Target: a cupin from the Terrabacteria group.

Target sequence: MPVNKREDRPLTQMMVGVQRRTMLWGNSMLLAEIHIEPGGEVPLHDHPYEQIGYCIEGTFDFDIGEETHHIEAGGSWVVPSNVPHRAVATSKCFLVEVWSPARDDYKN

Starting design, a 64-residue minibinder: VPPPLSPEEEERERQERRARYRELELERYGELLKSGKLSPAQRRLTEQSFAVIADDEFIWPDWI

Modelled complex:
């Protein structure tokens, strides 16, 4: 499906205070919304997918490898394959993220 | 270049990394809860997250 609207895609609970809305995917990439309540955390993890994101709204602390970055609206990031990372919202966040290759576990 | 890991070896290494990350997160949550720095809403959310991760049957999700 080449185009989607937010209202047509389900919101999935990931962790306490963390929700995902997978918007669409192609052969190579998957795009989703990530929503994080203040103090919510995407816990420390890694995966083989390269991940690029953009902060639409809010602020969060982002650990990428050994570095901690403070991200605000308008900020962007890349997490290379297999690099450990963690996000903690310091205010209510709305993020857009893309993974490559298109991760099958997010296709719903 | 070394030979690629078998599916079983890859899964074992993945589970070992997840266990290490879980331990690090539990330590971090424990320190946050002792710190006195959390608002009431943040404390409640942190306690809920800690309880989920600390559950012995918790499976570190693939979906992160």

The structures described here are computed models, and every statement about better or worse binding comes from calculations on those modelled interfaces, not from measurement.

## Variant 1: Leu45→Asn

The starting design served as the first template. Its Leu45, on helix 2, packed against target residues Val16, Gly39 and Gly40. The swap to asparagine kept a side chain of similar size but made it polar. It was predicted to impair binding, and the template was kept. The model gave no trustworthy placement for the variant, so its new contacts could not be read. A likely reason is that a polar amide suited this greasy contact with Val16 less well than leucine did.

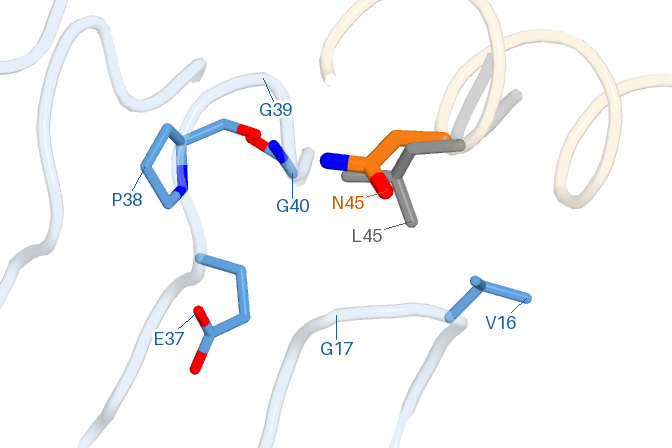
Leu45→Asn laid onto the earlier design's pose, with the old side chain in gray, the new one in orange and target residues including Val16, Gly39 and Gly40 in blue. These views use one predicted model apiece and draw its polar contacts as dashes; the text counts only contacts that most of the models share.

## Variant 2: Glu25→Ser

Glu25, on helix 1 of the binder, formed a salt bridge with target Arg86 and packed on Pro43 and Leu44, although it also lay near the like-charged Glu41 of the target. The swap to serine was disfavored by the calculation, and the template did not change. Again the predicted pose was too uncertain to list contacts. Serine is short and uncharged, so the loss of the charge pairing with Arg86 probably contributed.

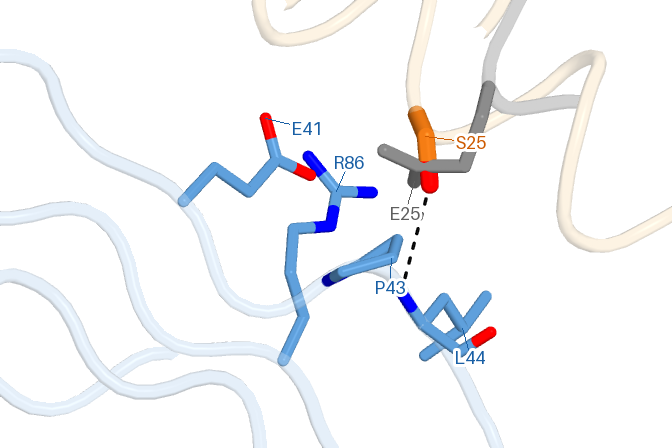
Glu25→Ser beside target residues Glu41, Pro43, Leu44 and Arg86.

## Variant 3: Tyr21→Val, Glu25→Ser and Tyr29→Phe

Three swaps on helix 1 were combined. Tyr21 packed on target residues Leu44, His45, Asp46 and Pro84 and hydrogen-bonded to Asp46. Glu25 had the contacts described above, and Tyr29 hydrogen-bonded to target Glu41. Together the swaps were predicted to impair binding, so the template stayed in place. No reliable pose emerged. All three replacements removed polar or charged groups that had partners on the target, which may explain the result, but the shares of Tyr21 and Tyr29 could not be separated.

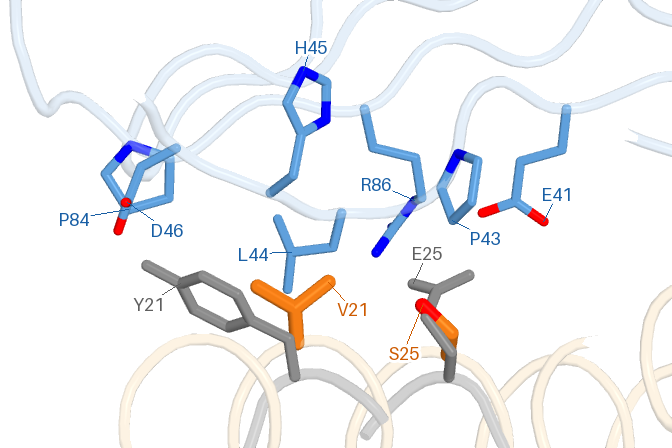
Tyr21→Val and Glu25→Ser laid onto the earlier design's pose, near target residues Leu44, Asp46 and Arg86.

## Variant 4: Arg17→Ser

Arg17, near the start of helix 1, packed on target Asp46 and formed a salt bridge with it. Replacing it with serine was disfavored by the calculation, and the template was retained. The variant's interface was not modelled with confidence. Serine carries no positive charge to set against the acidic Asp46, which is the simplest inference for the loss.

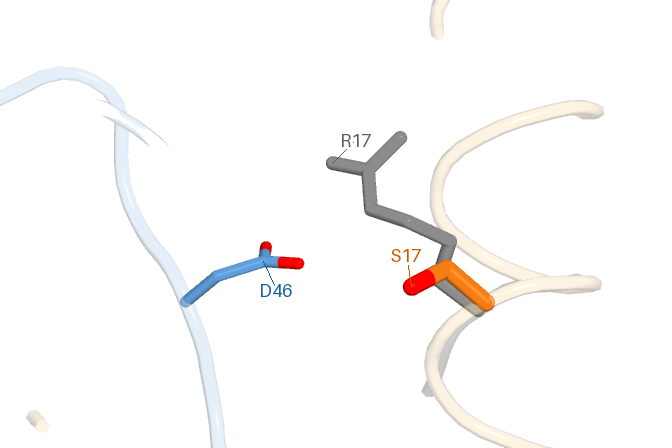
Arg17→Ser beside target Asp46.

## Variant 5: Arg18→His and Ile64→Phe

Arg18, on helix 1, had no steady contact with the target. Ile64, at the very end of the chain, packed on Val42, Pro43 and His45, while its backbone hydrogen-bonded to His45 and His47. The pair of swaps was predicted to improve binding and became the new template. His18 only grazed target Asp46. Phe64 kept its earlier packing and added Met15, with backbone hydrogen bonds now to His45 and Arg103, while the binder's Trp63 lost its contact with Met15. The larger aromatic ring may have covered more of this greasy patch, though neither swap was tested alone.

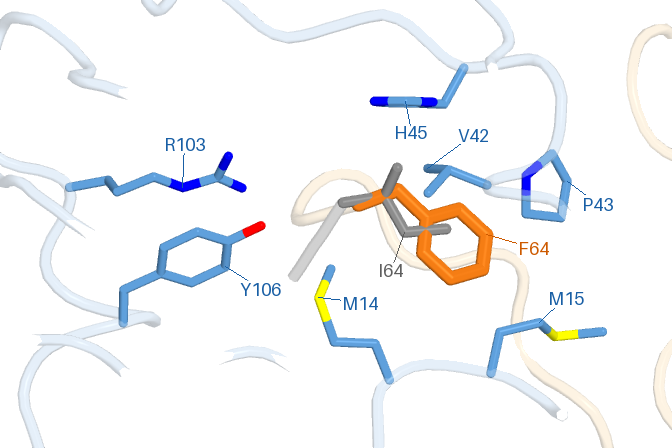
Ile64→Phe among target residues Met15, Val42, Pro43, His45 and Arg103.

## Variant 6: Gln42→Arg and Ser49→Thr

Both residues sat on helix 2 and made only slight contacts: Gln42 with target Pro38, and Ser49 with Met15 and Val16. This double variant was favored by the calculation and carried forward. Arg42 packed on Gly39 and formed a salt bridge with target Glu41, and Thr49 packed on Met15, while the binder's Ile53 gave up its own contact with Met15. A positive charge near the acidic Glu41 offers a plausible reason, but the credit belongs to the pair.

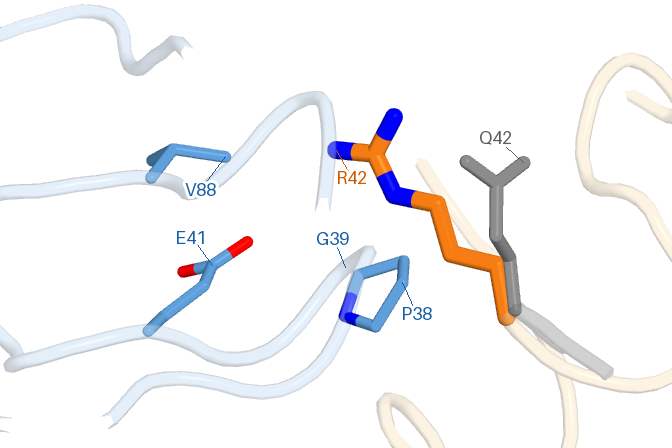
Gln42→Arg near target residues Pro38, Gly39, Glu41 and Val88.

## Variant 7: Tyr29→Arg and Phe64→Ile

In this template Tyr29 hydrogen-bonded to target Glu41 and packed on it. Phe64 packed on Met14, Met15, Val42, Pro43 and His45, with backbone hydrogen bonds to His45, His47 and Arg103. The two swaps were predicted to impair binding and were not kept. Arg29 did form a salt bridge with Glu41, and Ile64 reached Ile34 and Trp99 of the target, but it no longer packed on Met15, Pro43 or His45. The binder's His18 also lost its contacts with His45 and Asp46. The new salt bridge evidently did not compensate, and the contacts did not show which swap mattered more.

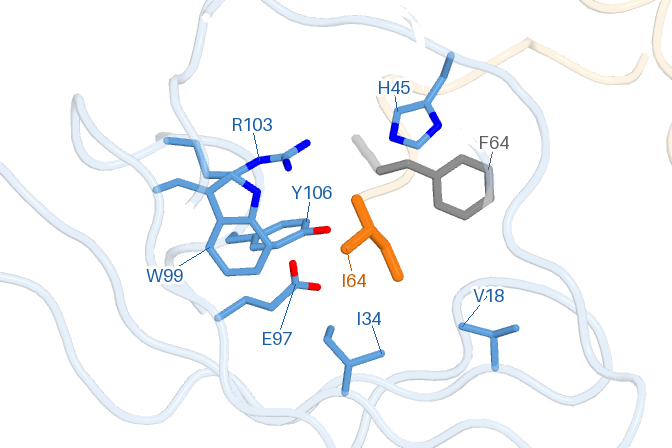
Phe64→Ile with target residues including Ile34, His45, Trp99 and Arg103.

## Variant 8: Thr46→Ala

Thr46, on helix 2, had no steady contact with the target. Its swap to alanine was predicted to improve binding, and the variant became the template. Ala46 touched nothing on the target either. Elsewhere, Arg42 now packed on Pro38 and its side chain hydrogen-bonded to the backbone of Thr90, but it lost its salt bridge with Glu41, and Thr49 lost Met15. These mixed changes did not explain the gain; alanine's general preference for helices may have helped.

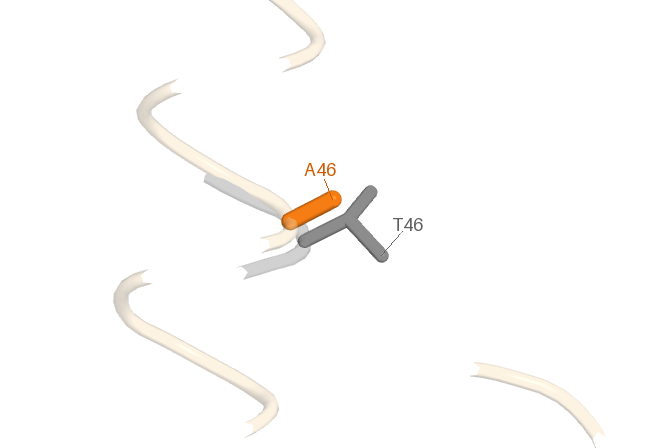
Thr46→Ala, with no target residue close enough to be drawn.

## Variant 9: Glu25→Gln, Arg42→Glu and Phe64→Leu

Three contact residues changed at once. Glu25 held its salt bridge with target Arg86, and its side chain hydrogen-bonded to the backbone of Leu44. Arg42 packed on Pro38 and Gly39 and hydrogen-bonded to the backbone of Thr90, and Phe64 packed across Met14, Met15, Val42, Pro43 and His45. The calculation disfavored this variant by a large margin, leaving the template as it was. Its pose could not be trusted. Two swaps altered charge and the third removed an aromatic ring, so no single cause could be assigned.

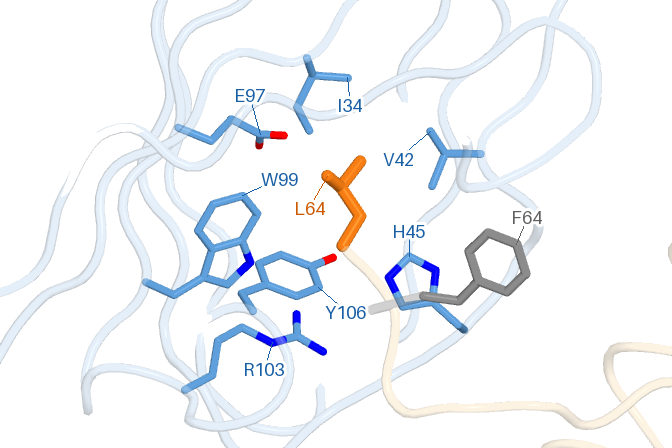
Phe64→Leu laid onto the earlier design's pose, near target residues including Val42, His45 and Arg103.

## Variant 10: Glu25→Ser and Ile53→Lys

Glu25 still paired with target Arg86 and contacted Leu44. Ile53, on helix 2, made only a slight contact with Met15. Together the swaps were predicted to impair binding strongly, and the template was unchanged. No dependable contacts could be assigned. Loss of the negative charge opposite Arg86 fits the earlier serine swap at position 25, but any added harm from Lys53 remained unresolved.

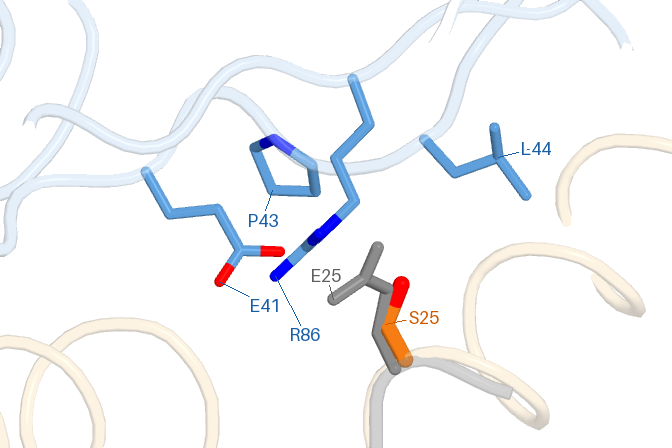
Glu25→Ser beside target residues Glu41, Pro43, Leu44 and Arg86.

## Variant 11: Arg42→Glu

This swap tested position 42 alone. Arg42 packed on target Pro38 and Gly39, and its side chain hydrogen-bonded to the backbone of Thr90. Reversing its charge was strongly disfavored by the calculation, and arginine stayed in the template. Glu42 made only faint contact with Pro38 and Gly39, and His18 lost its contacts with His45 and Asp46, even though Leu45 gained Gly40 and Ile53 gained Met15. A negative charge in the neighborhood of the target's own Glu41 was probably unwelcome.

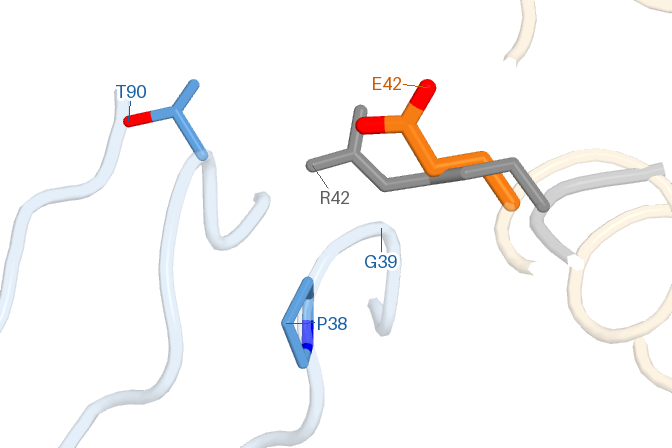
Arg42→Glu near target residues Pro38, Gly39 and Thr90.

## Variant 12: Ala41→Glu, Leu45→Val and Gln48→Glu

All three positions lay on helix 2. Ala41 had no steady target contact, Leu45 packed on Val16 and Gly39, and Gln48 packed on Val16. The combination was predicted to impair binding and was set aside. The binder's new Glu41 packed on Pro38, Val45 kept Gly39 but not Val16, and Glu48 still packed on Val16. His18 again lost His45 and Asp46. Two added negative charges near an acidic part of the target may have hurt, but the swaps were not separated.

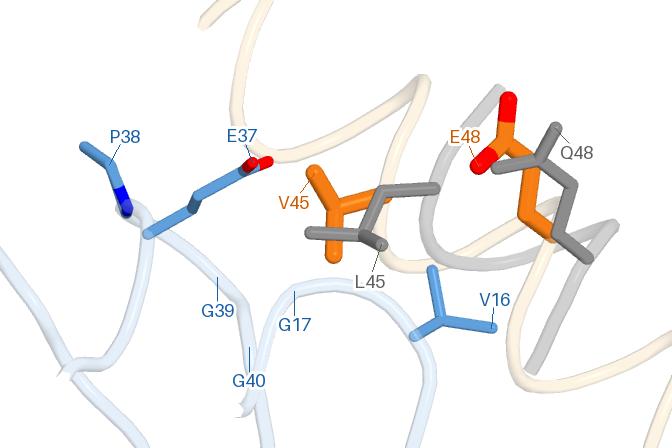
Leu45→Val and Gln48→Glu near target residues including Val16, Pro38 and Gly39.

## Variant 13: Leu45→Val, Trp60→Ile and Trp63→Ala

Leu45 packed on target Val16 and Gly39. In the C-terminal loop, Trp60 packed on Pro43 and Leu44, while Trp63 packed on Met14 and hydrogen-bonded through its backbone to Tyr106. This variant was favored by the calculation and became the template. Val45 kept Gly39, Ile60 only brushed Pro43, Leu44 and His45, and Ala63 retained the backbone hydrogen bond. Arg28 lost its salt bridge with Glu41. With fewer contacts overall, the listed interactions did not explain the gain.

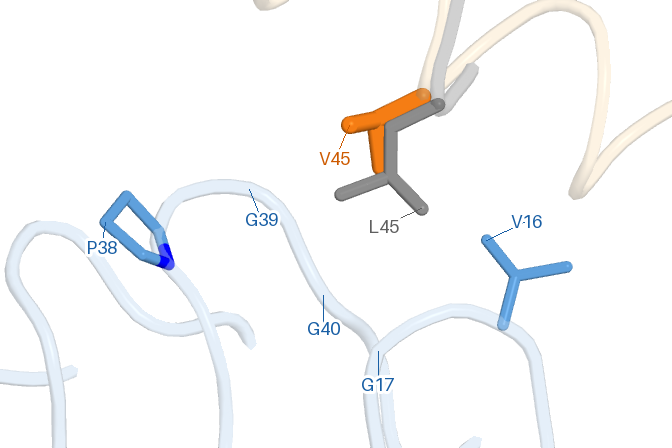
Leu45→Val near target residues including Val16, Pro38, Gly39 and Gly40.

## Variant 14: Arg17→Gln and Phe58→Ile

Arg17 formed its salt bridge with target Asp46, and Phe58, in the C-terminal loop, packed on Met15. The double swap was predicted to impair binding by a wide margin and was not adopted. The modelled interface was too unsure to interpret. Glutamine is polar but uncharged, so losing the charge pairing with Asp46 was a reasonable suspect, as with serine earlier. The effect of Phe58 alone was left open.

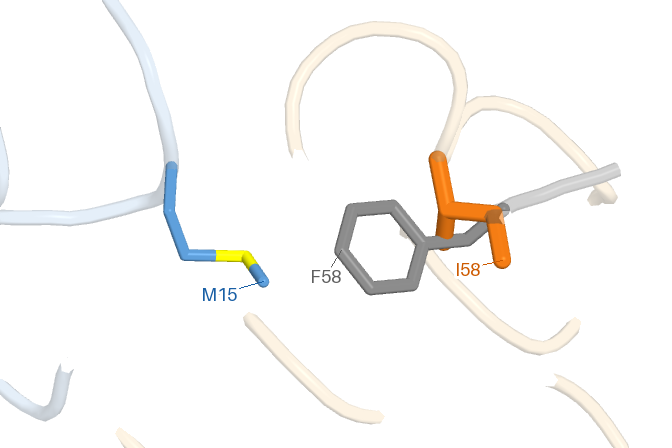
Phe58→Ile beside target Met15.

## Variant 15: Tyr21→Ile and Phe64→Ile

Tyr21 packed on Leu44, His45, Asp46 and Pro84 of the target and hydrogen-bonded to Asp46. Phe64 packed on Met14, Met15, Val42, Pro43 and His45. Swapping both for isoleucine was heavily disfavored by the calculation, and the template held. No confident contacts were available. Both aromatic rings were lost, along with the tyrosine hydroxyl, though the two effects could not be divided.

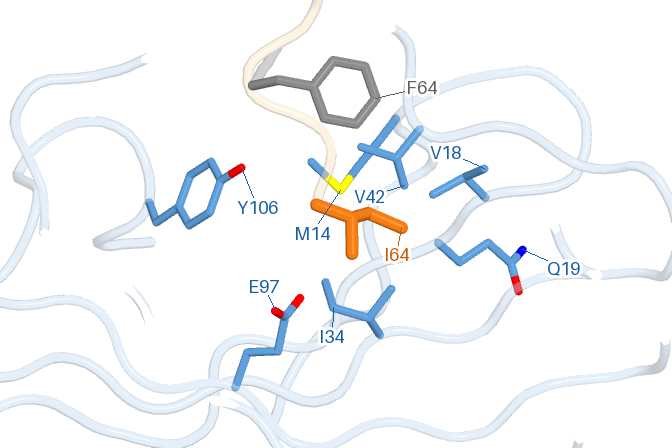
Phe64→Ile laid onto the earlier design's pose, near target residues including Met14, Val42 and Tyr106.

## Variant 16: Glu25→Thr and Val52→Met

Glu25 packed on target Pro43 and Leu44, hydrogen-bonded to the backbone of Leu44 and formed a salt bridge with Arg86. Val52, on helix 2, packed on Met15. A large predicted loss of binding followed, and neither swap was kept. Thr25 made only faint contact with Glu41, Leu44 and Arg86, whereas Met52 still packed on Met15. The uncharged Thr25 was therefore the likelier source, although Met52 could not be cleared.

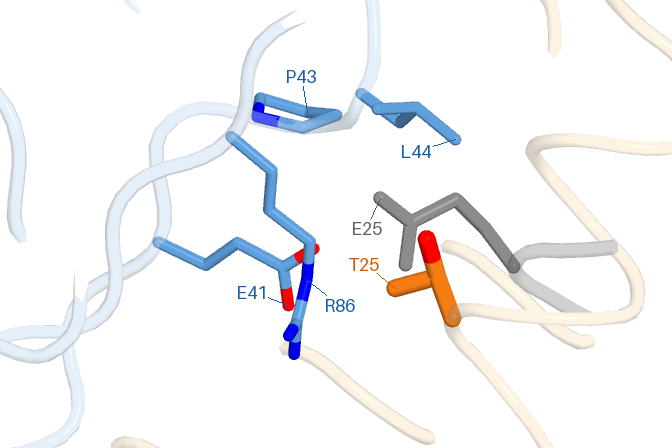
Glu25→Thr beside target residues Glu41, Pro43, Leu44 and Arg86.

## Variant 17: Arg28→Glu and Phe64→Leu

Arg28, on helix 1, packed on target Arg86 despite the like charges. Phe64 packed on Met14, Met15, Val42, Pro43 and His45. The pair was strongly disfavored by the calculation, so the template remained. Glu28 formed a salt bridge with Arg86, and the binder's Asp62 gained one with Arg103 but came near the like-charged Asp105. Leu64 kept Val42 and reached Ile34 and Trp99, but lost its other packing partners, and Val52 lost Met15. The new salt bridges made the size of the loss hard to explain.

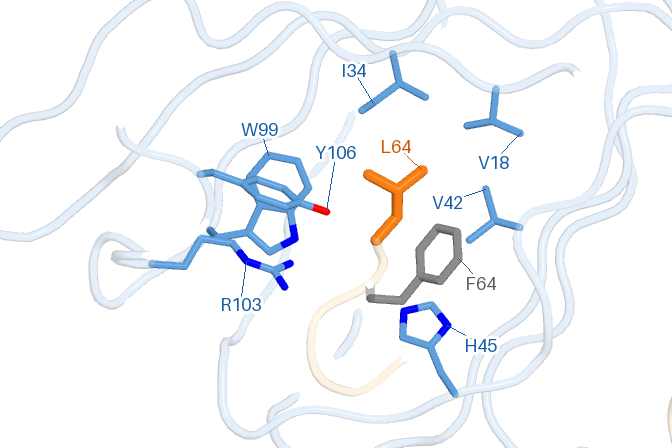
Phe64→Leu with the old binder laid onto the new pose, near target residues including Ile34, Val42, His45 and Trp99.

## Variant 18: Glu10→Gln and Tyr29→Leu

Glu10, on helix 1, had no steady contact with the target, while Tyr29 hydrogen-bonded to Glu41 and packed on it. This variant was predicted to improve binding and was carried forward. Gln10 remained without contact, and Leu29 only grazed Glu41. Arg28 regained its salt bridge with Glu41, Thr49 packed on Glu41, and Ile60 packed on Pro43, while Glu25 lost Pro43 and its hydrogen bond to the backbone of Leu44. The arginine pairing may have made up for the lost tyrosine contact, but the two swaps were not separated.

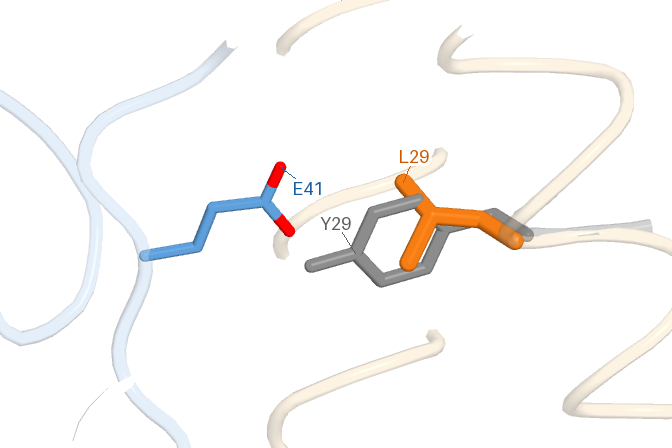
Tyr29→Leu beside target Glu41.

## Variant 19: Ala41→Glu and Asp55→Glu

Neither Ala41, on helix 2, nor Asp55, in the following loop, had a steady contact with the target. The two swaps were predicted to impair binding, and the template was left unaltered. The binder's Glu41 only skimmed Pro38, and Glu55 touched nothing. Glu25 gained Pro43, Arg42 gained Thr90 and Ile53 gained Met15, while Thr49 lost the target's Glu41. These contacts did not account for the result; an extra negative charge near the target's acidic Glu41 was one possibility.

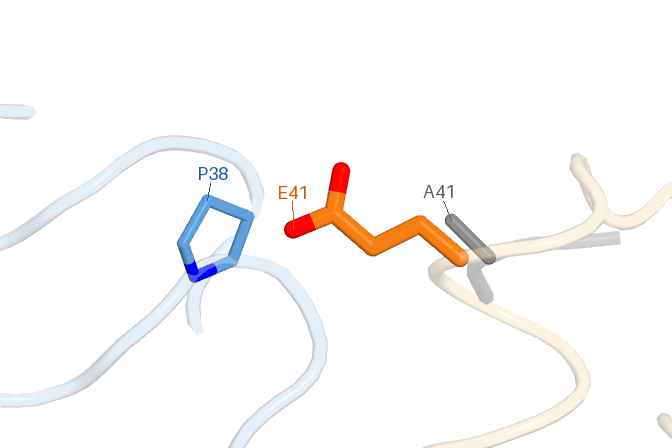
Ala41→Glu beside target Pro38.

## Final design

The template that came out of variant 18 was the overall best, and it was predicted to bind far better than the starting design. Its modelled interface was confident.

Final sequence: VPPPLSPEEQERERQERHARYRELELERLGELLKSGKLSPARRRVAEQTFAVIADDEFIIPDAF

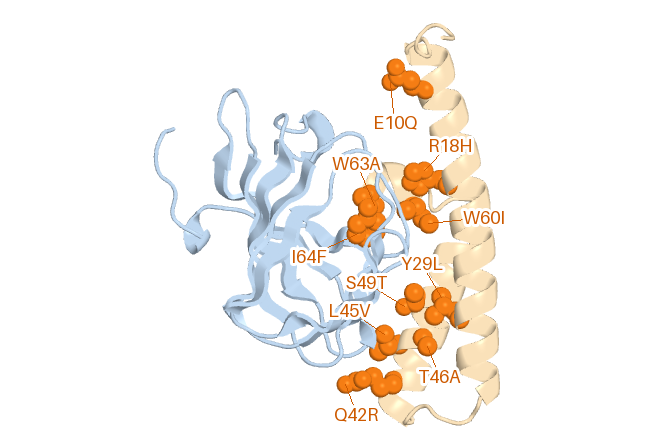
The whole final complex, with the target in pale blue, the binder in pale orange and the side chains that differ from the start shown as orange spheres.

## What this target favors in a binder

The predictions favored charged residues on helix 1 that match the target's own charges. At position 17, arginine faced Asp46, and both uncharged replacements were disfavored, serine on its own. At position 25, glutamate paired with Arg86; serine alone was disfavored, as were all the combinations containing serine, glutamine or threonine. Tyr21 offered both a ring and a hydrogen bond to Asp46, and the variants that replaced it with valine or isoleucine fared worse, though never in isolation.

On helix 2, position 42 called for a positive side chain near Pro38, Gly39 and Thr90: glutamate there was strongly disfavored even alone. Position 45 suited a greasy side chain. Asparagine was disfavored, while valine appeared in one losing and one winning combination. Added glutamate at position 41 was best avoided, with the caution that it was never tested alone.

At the C-terminal end, phenylalanine at position 64 covered a patch made by Met14, Met15, Val42, Pro43 and His45. Every variant that replaced it with isoleucine or leucine was disfavored, always alongside other swaps. Large aromatics were not needed everywhere, since the template improved when Trp60 and Trp63 were replaced together with Leu45. Position 29 also tolerated leucine in a favored pair. Finally, a new salt bridge was no guarantee of a gain, and some favored swaps touched nothing on the target, so contacts alone were an incomplete guide.